Scientist: The target is the N-terminal domain-containing protein of the bacterial PadR family of transcription regulators, possibly just one domain of it, and the starting design is a 94-residue minibinder.

Target sequence: MEPCILLLLSKGPSHGYGLLDDLEKQCGETPDVGNLYRTLRRMEKDGWVSSNWGTGENGPKKRVYELTDDGKEFLHSWAGGLEKNKELIDRFLEGFKKQFGREGDK

Starting binder: SNEEEKTPKRAAHLLELIELLKKEASELEDEQKKKVLKEIIKEAKDFYEKYKNSPEFKKKFKELNDYIFSRFIQYGFSSSFLSKVAKQAKKILN

In silico complex, binder last:
Amino acid sequence: MEPCILLLLSKGPSHGYGLLDDLEKQCGETPDVGNLYRTLRRMEKDGWVSSNWGTGENGPKKRVYELTDDGKEFLHSWAGGLEKNKELIDRFLEGFKKQFGREGDK
Amino acid sequence: SNEEEKTPKRAAHLLELIELLKKEASELEDEQKKKVLKEIIKEAKDFYEKYKNSPEFKKKFKELNDYIFSRFIQYGFSSSFLSKVAKQAKKILN
């Protein structure tokens, strides 16, 4: 959940219900509302995100979350680690195809 | 330049990261995760000895951090633990 929150907020500020919807649609995650807000609070305490009360255009004011500069660095650490893992997975699957694809052709 | 003057402080913060990793290894029951932590601790110690007086410390530490995150993600370490590691990495990179 946290790495997806970091990525979504890197695209711009968002409120909690916007993040909940985007987590489902863009990341395939379906956290409950309580877990999302608890996670956002922890991330704010740790300095990865910040929040302010936004001006609601058609309703009550909502807390708007945005990524901090430190949060950008944390997101880059996640991305760096994931990129290395993808390289390892790709190398494994390439080897698997060579081993069993060639045997399947014979 | 300023990076040469900062390297001793960065290296001291790397020792703090090593202690955080040792504490986690002592508290875990999962043998595979303990082994991963011990391997990373060894890599971090070797990094410290090789780069503790090097102006390249910051640049090379970014590479170590990617390696560390890769291993922690691969072996399913919690987001809470990764947050702690990232906070220590921030101190090293400042």

What site does the binder cover?

Colleague: A mostly helical surface. Binder helix 3 lies along the target from Phe74 to Asn85, while helix 4 meets target Glu2, Asp46, Asp70, Phe74, Trp78 and the loop residue Trp48. Every structure and binding outcome here is computed, not measured.

Scientist: With the starting design as the current lead, characterise the binding outcome of Tyr67→Trp.

Colleague: Predicted binding is essentially unchanged. Neither ring makes a lasting target contact from this helix 3 position. Elsewhere, binder Lys87 gains a hydrogen bond to the backbone of target Asp46, and binder Ser70 loses one to target Asn85. The mutation is not kept.

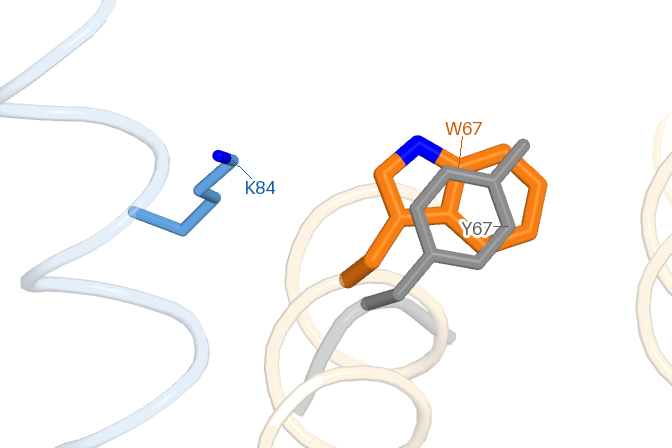
Tyr67→Trp near target Lys84, with the old side chain in gray, the new one in orange and the target's residues in blue. In every panel, a dashed line is a polar contact in that particular model; the text follows the consensus of the predictions, so the two can differ.

Scientist: Weaker or stronger: the binder with Phe69→Gln?

Colleague: Weaker, by prediction. Binder Phe69, on helix 3, rests against target Phe74 and Ser77, whereas the glutamine mutant cannot be placed reliably on the target. A flexible polar amide is probably a poor substitute for a broad nonpolar ring. Phenylalanine stays.

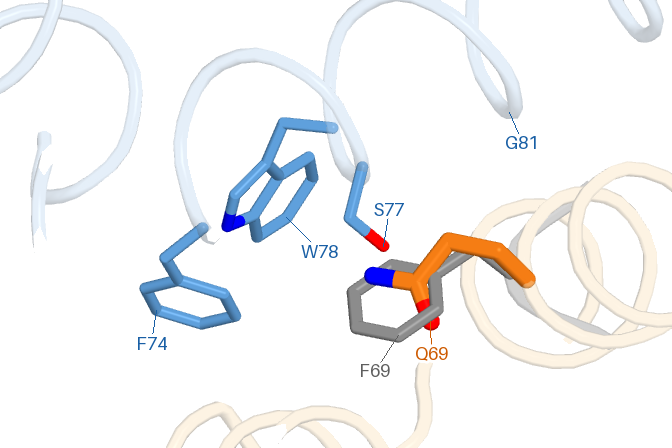
Phe69→Gln with target Phe74, Ser77, Trp78 and Gly81.

Scientist: Does Leu82→Asp in the binder reduce its hold on the target?

Colleague: No, the modelled hold is about the same. This helix 4 leucine touches target Trp78, and aspartate touches target Phe74 instead. Target Asp46 loses its hydrogen bond from binder Ser83 and its salt bridge with binder Lys87. The contacts don't explain why those losses and a new charge are tolerated. The current lead stands.

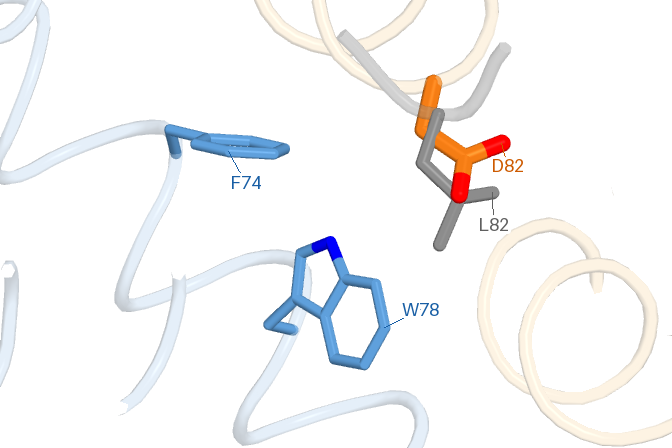
Binder Leu82→Asp with target Phe74 and Trp78.

Scientist: Where does the binder's Lys84→Ala mutant stand relative to the current lead?

Colleague: Level with it in predicted binding. Neither residue engages the target consistently from this spot on helix 4, so removing the long, charged side chain presumably takes little from the interface. The mutation is left out.

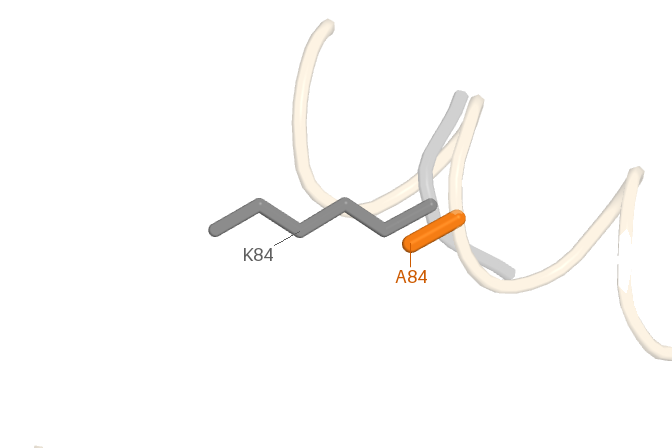
Binder Lys84→Ala, with no target residue close enough to be drawn.

Scientist: Characterise the outcome of Asp66→Asn.

Colleague: Computed binding is much as before. On helix 3, both the acid and the similarly shaped amide sit against target Gly80, suggesting that the charge matters little. Helix 4 contacts shuffle: for example, binder Leu82 picks up target Phe74 while binder Ala86 leaves target Trp48. Aspartate stays.

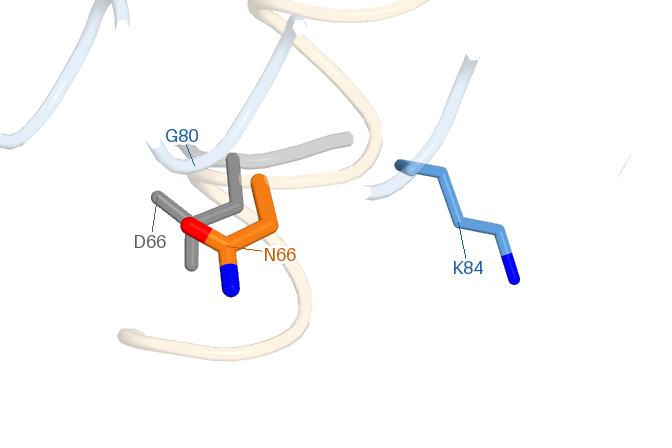
Asp66→Asn with target Gly80 and Lys84.

Scientist: Is the binder weaker or stronger with Ile73→Phe?

Colleague: Weaker, in the prediction. Binder Ile73, on helix 3, nestles among target Trp78, Gly81 and Leu82. Glycine has no side chain, so it can leave a shallow hollow on a helix, and a rigid ring may be too large for this one. No dependable bound arrangement emerges for the mutant, and it is dropped.

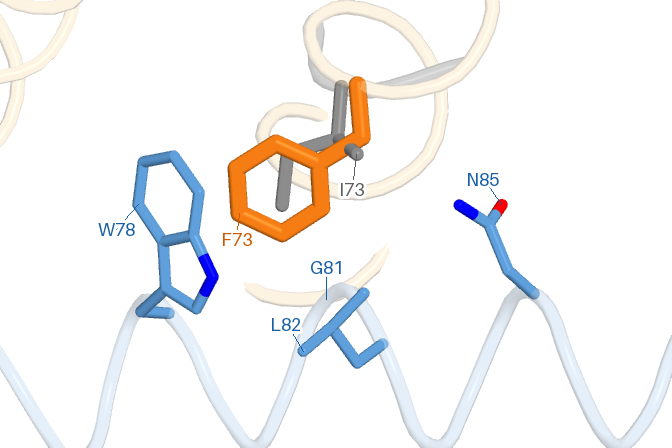
Ile73→Phe with target Trp78, Gly81, Leu82 and Asn85.

Scientist: Does Phe69→Asn loosen the binder's hold?

Colleague: Yes, the expected hold is reduced. The ring that meets target Phe74 and Ser77 is gone, and how the mutant sits is uncertain. Asparagine and glutamine differ in length yet both fall behind, which points to the loss of nonpolar surface. The current lead is unchanged.

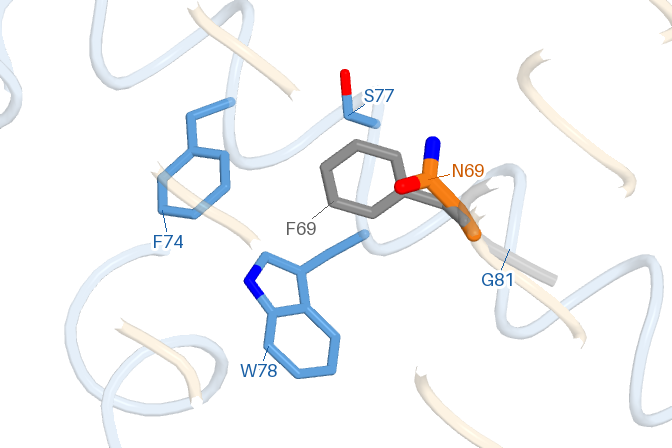
Phe69→Asn with target Phe74, Ser77, Trp78 and Gly81.

Scientist: Where does Phe69→Trp stand against the current lead?

Colleague: Ahead of it in predicted binding. Tryptophan keeps the contacts with target Phe74 and Ser77 and also reaches target Trp78, so its larger ring system plausibly covers the aromatic patch more fully. Among other shifts, binder Leu82 moves from target Trp78 to Phe74, and hydrogen bonds to target Asn85 and Asp46 are lost. This mutant becomes the current lead.

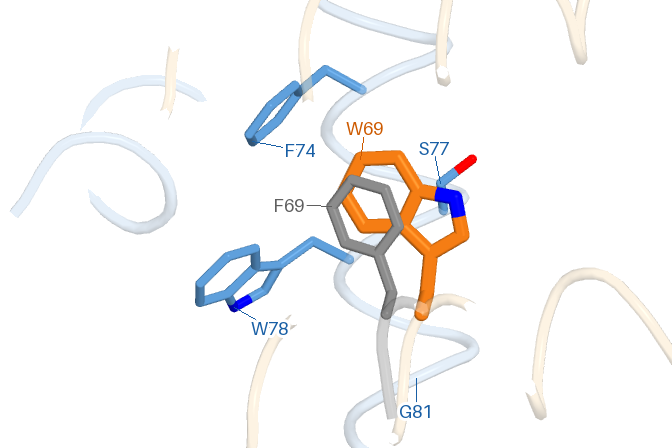
Phe69→Trp with target Phe74, Ser77, Trp78 and Gly81.

Scientist: With Trp69 in the binder, characterise the outcome of Ile73→Tyr.

Colleague: Predicted binding is severely impaired. Isoleucine fits against target Trp78, Gly81 and Leu82, but with tyrosine the complex is too uncertain to read contacts from. As with phenylalanine, crowding is a likely cause, and the hydroxyl may also lack a partner. Isoleucine is retained.

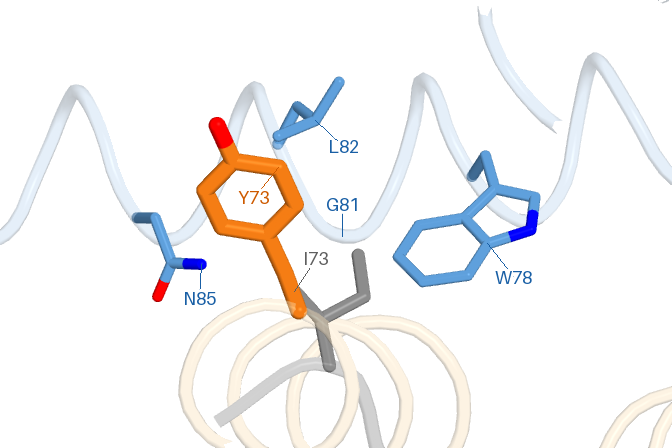
Ile73→Tyr with target Trp78, Gly81, Leu82 and Asn85.

Scientist: Weaker or stronger with Asn65→Asp?

Colleague: Weaker, as modelled. Binder Asn65, on helix 3, hydrogen-bonds to target Ser77, which aspartate only grazes. An amide can both donate and accept hydrogen bonds, while a carboxylate only accepts and is costlier to take out of water, which may account for the loss. Several helix 4 contacts also rearrange. Asparagine stays.

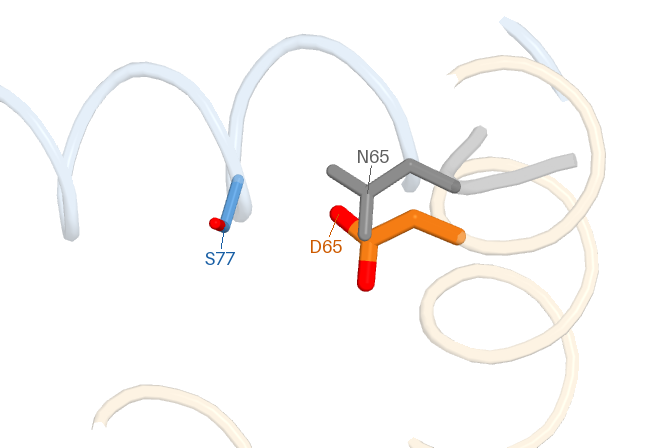
Asn65→Asp with target Ser77.

Scientist: Does the binder's Leu82→Val mutation reduce how well it holds on?

Colleague: Yes, the computed hold is reduced. Both side chains touch target Phe74. Further along helix 4, binder Lys87 and Lys90 lose their packing with target Asp70 and Glu73 respectively, while contacts with target Asp46 and Trp48 are gained. Since aspartate is tolerated here in the starting design, a simple need for leucine's bulk doesn't fit, and the cause remains unclear. Leucine is kept.

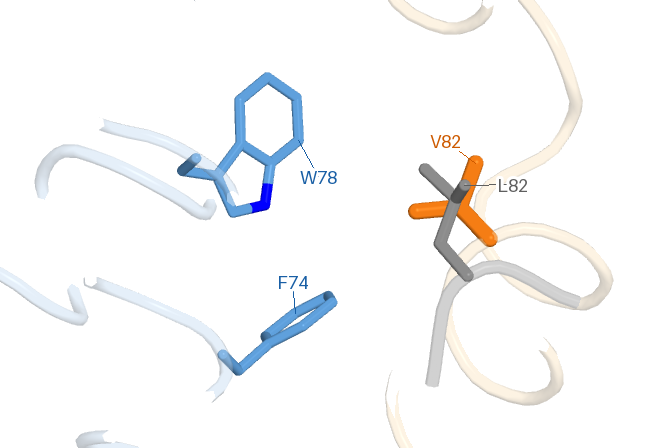
Binder Leu82→Val with target Phe74 and Trp78.

Scientist: How does the Trp69→His mutant compare with the current lead?

Colleague: It is predicted to fall far behind. Tryptophan spans target Phe74, Ser77 and Trp78, and the histidine mutant has no trustworthy placement. Histidine is aromatic but small and polar, so together with the amide results this suggests that the position needs a large hydrophobic face. Tryptophan remains.

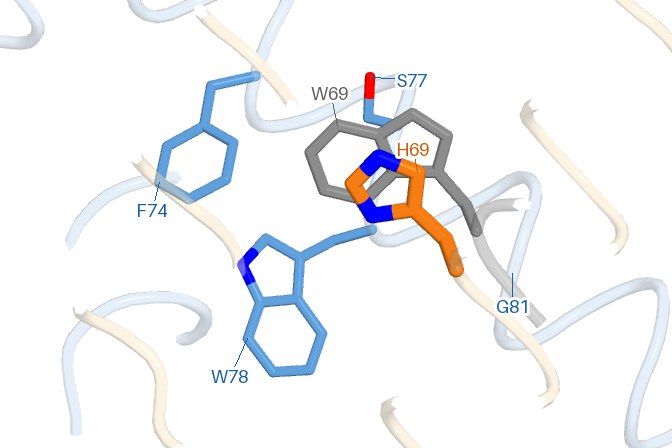
Trp69→His with target Phe74, Ser77, Trp78 and Gly81.

Scientist: What is the binding outcome of Asn65→Ile?

Colleague: Greatly impaired, according to the prediction. Isoleucine's side chain cannot make asparagine's hydrogen bond to target Ser77, and the mutant's position on the target is unresolved. With both a charged and a nonpolar replacement doing worse, a neutral hydrogen-bonding group seems to suit this spot. The current lead stands.

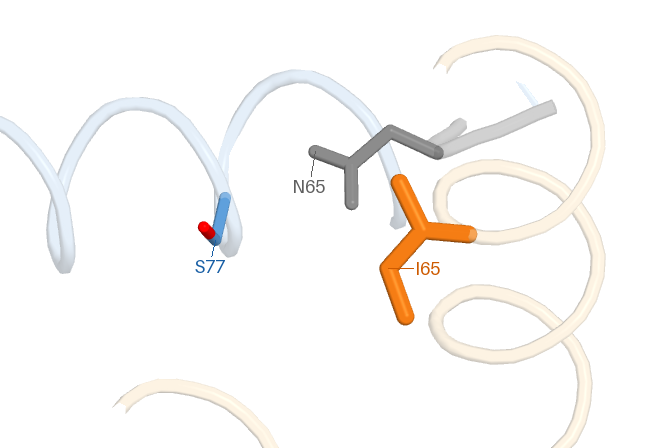
Asn65→Ile with target Ser77.

Scientist: Weaker or stronger: the binder with Ser83→Ala?

Colleague: Neither, as far as the prediction can tell. Binder Ser83, on helix 4, lies against target Trp48 and hydrogen-bonds to it. Alanine gives up the bond but keeps the packing, so the hydroxyl appears dispensable, in contrast to the amide at binder position 65. The mutation is not adopted.

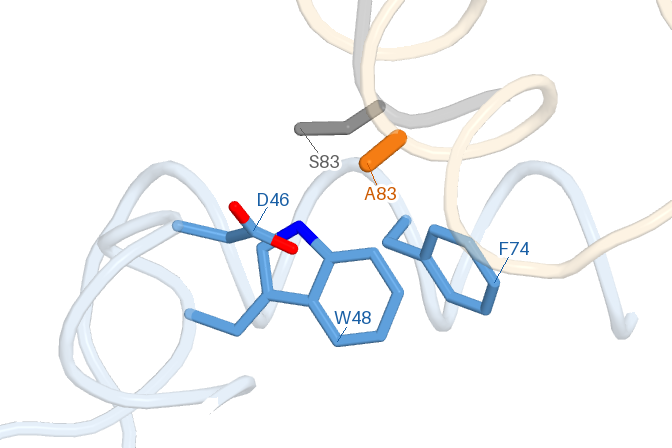
Ser83→Ala with target Asp46, Trp48 and Phe74.

Scientist: Now that the binder carries Trp69, does Ile73→Phe reduce its hold?

Colleague: Yes, the predicted hold drops sharply. Isoleucine's fit among target Trp78, Gly81 and Leu82 again gives way to an ill-defined complex. The ring is disfavored with either phenylalanine or tryptophan at binder position 69, which supports the idea of a local limit on shape. Isoleucine stays.

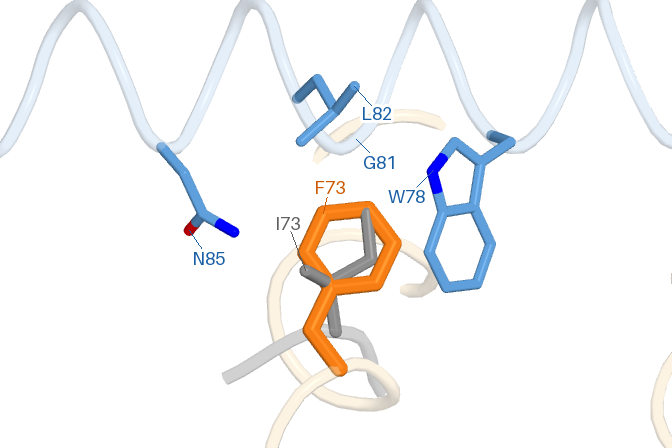
Ile73→Phe beside target Trp78, Gly81, Leu82 and Asn85.

Scientist: Where does Ser79→Tyr stand relative to the current lead?

Colleague: Far ahead in computed binding. Binder Ser79, on helix 4, hydrogen-bonds to target Glu2 and touches target Trp48. Tyrosine lies against target Glu2, Arg42, Met43, Asp46, Trp48 and Phe74, with hydrogen bonds to Asp46 and Trp48. Its ring probably fills space that serine leaves empty while carrying a hydroxyl to polar partners. Other contacts shift too, with binder Leu82 returning from target Phe74 to Trp78. This mutant is now the current lead.

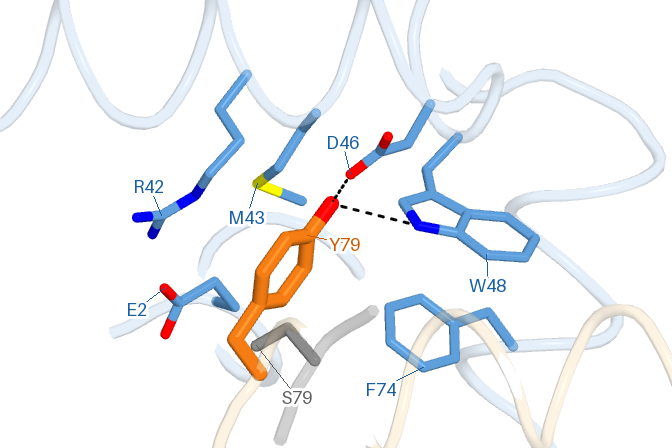
Ser79→Tyr with target Glu2, Arg42, Met43, Asp46, Trp48 and Phe74.

Scientist: Characterise the effect of Phe81→Leu.

Colleague: Expected binding is about the same. Although binder position 81 is on helix 4, neither side chain has a persistent contact with the target, which is probably why this exchange of hydrophobic residues makes little difference. It is not carried forward.

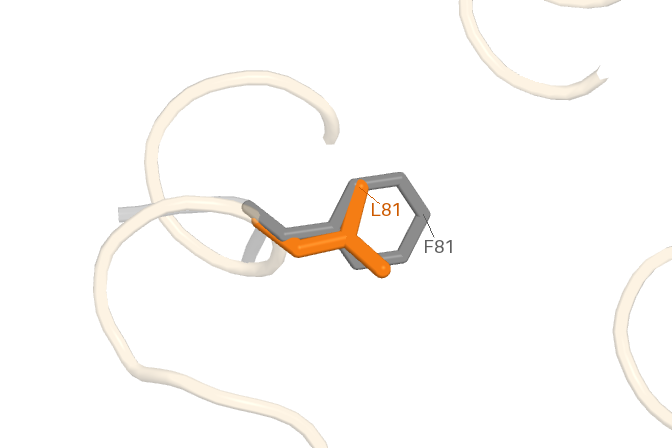
Phe81→Leu, with no target residue near enough to be shown.

Scientist: Weaker or stronger with Lys90→Leu?

Colleague: Stronger, by prediction. Binder Lys90, on helix 4, forms a salt bridge with target Asp70. Leucine loses the charge pairing but still touches that residue, and adds target Trp48 and Glu73. Salt bridges exposed to water often contribute little, so nonpolar contact with the tryptophan may be worth more. Target Asp46 also regains a hydrogen bond from binder Ser83, while its backbone loses one from binder Lys87. The mutation is kept.

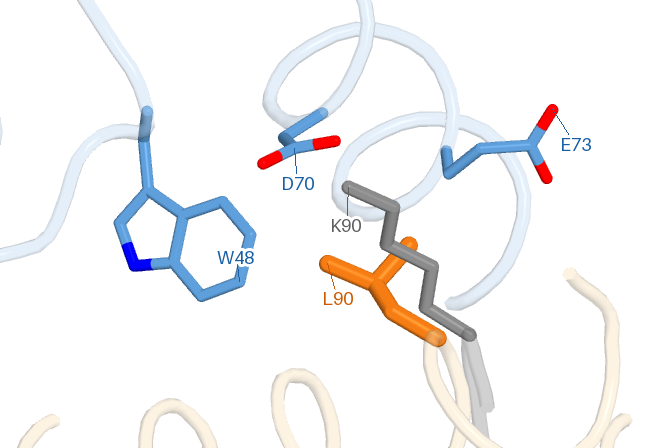
Lys90→Leu with target Trp48, Asp70 and Glu73.

Scientist: Which design is best overall?

Colleague: The one combining Phe69→Trp, Ser79→Tyr and Lys90→Leu. Its predicted binding is far better than the starting design's, and its interface is modelled with confidence.

Its sequence: SNEEEKTPKRAAHLLELIELLKKEASELEDEQKKKVLKEIIKEAKDFYEKYKNSPEFKKKFKELNDYIWSRFIQYGFSYSFLSKVAKQALKILN

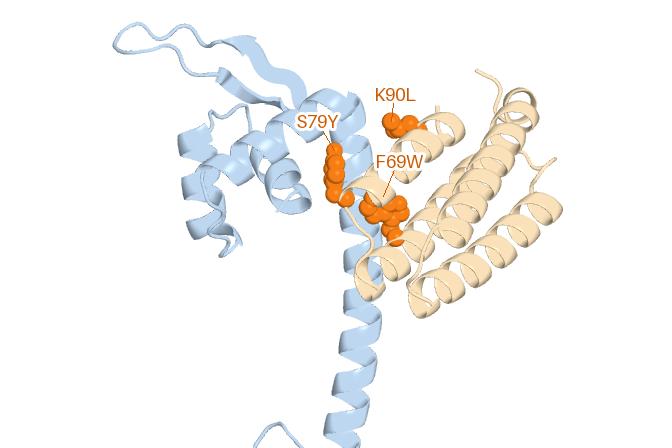
The whole final complex, with the target in pale blue, the binder in pale orange and the side chains that differ from the start as orange spheres.

Scientist: What does this target want from a binder?

Colleague: The predictions favor covering its aromatic residues, Trp48, Phe74 and Trp78, with side chains matched to the available space. On binder helix 3, that means a large hydrophobic ring at 69, where tryptophan is the best tried, a compact branched isoleucine at 73 over target Gly81, and asparagine at 65 to hydrogen-bond with target Ser77. On helix 4, they favor tyrosine at 79, which both packs and hydrogen-bonds around target Asp46 and Trp48, and leucine over lysine at 90.

The mutations tried at binder positions 66, 67, 81, 83 and 84 make little computed difference. The predictions argue against smaller polar residues at binder position 69, aromatic rings at 73, aspartate or isoleucine at 65, and valine at 82.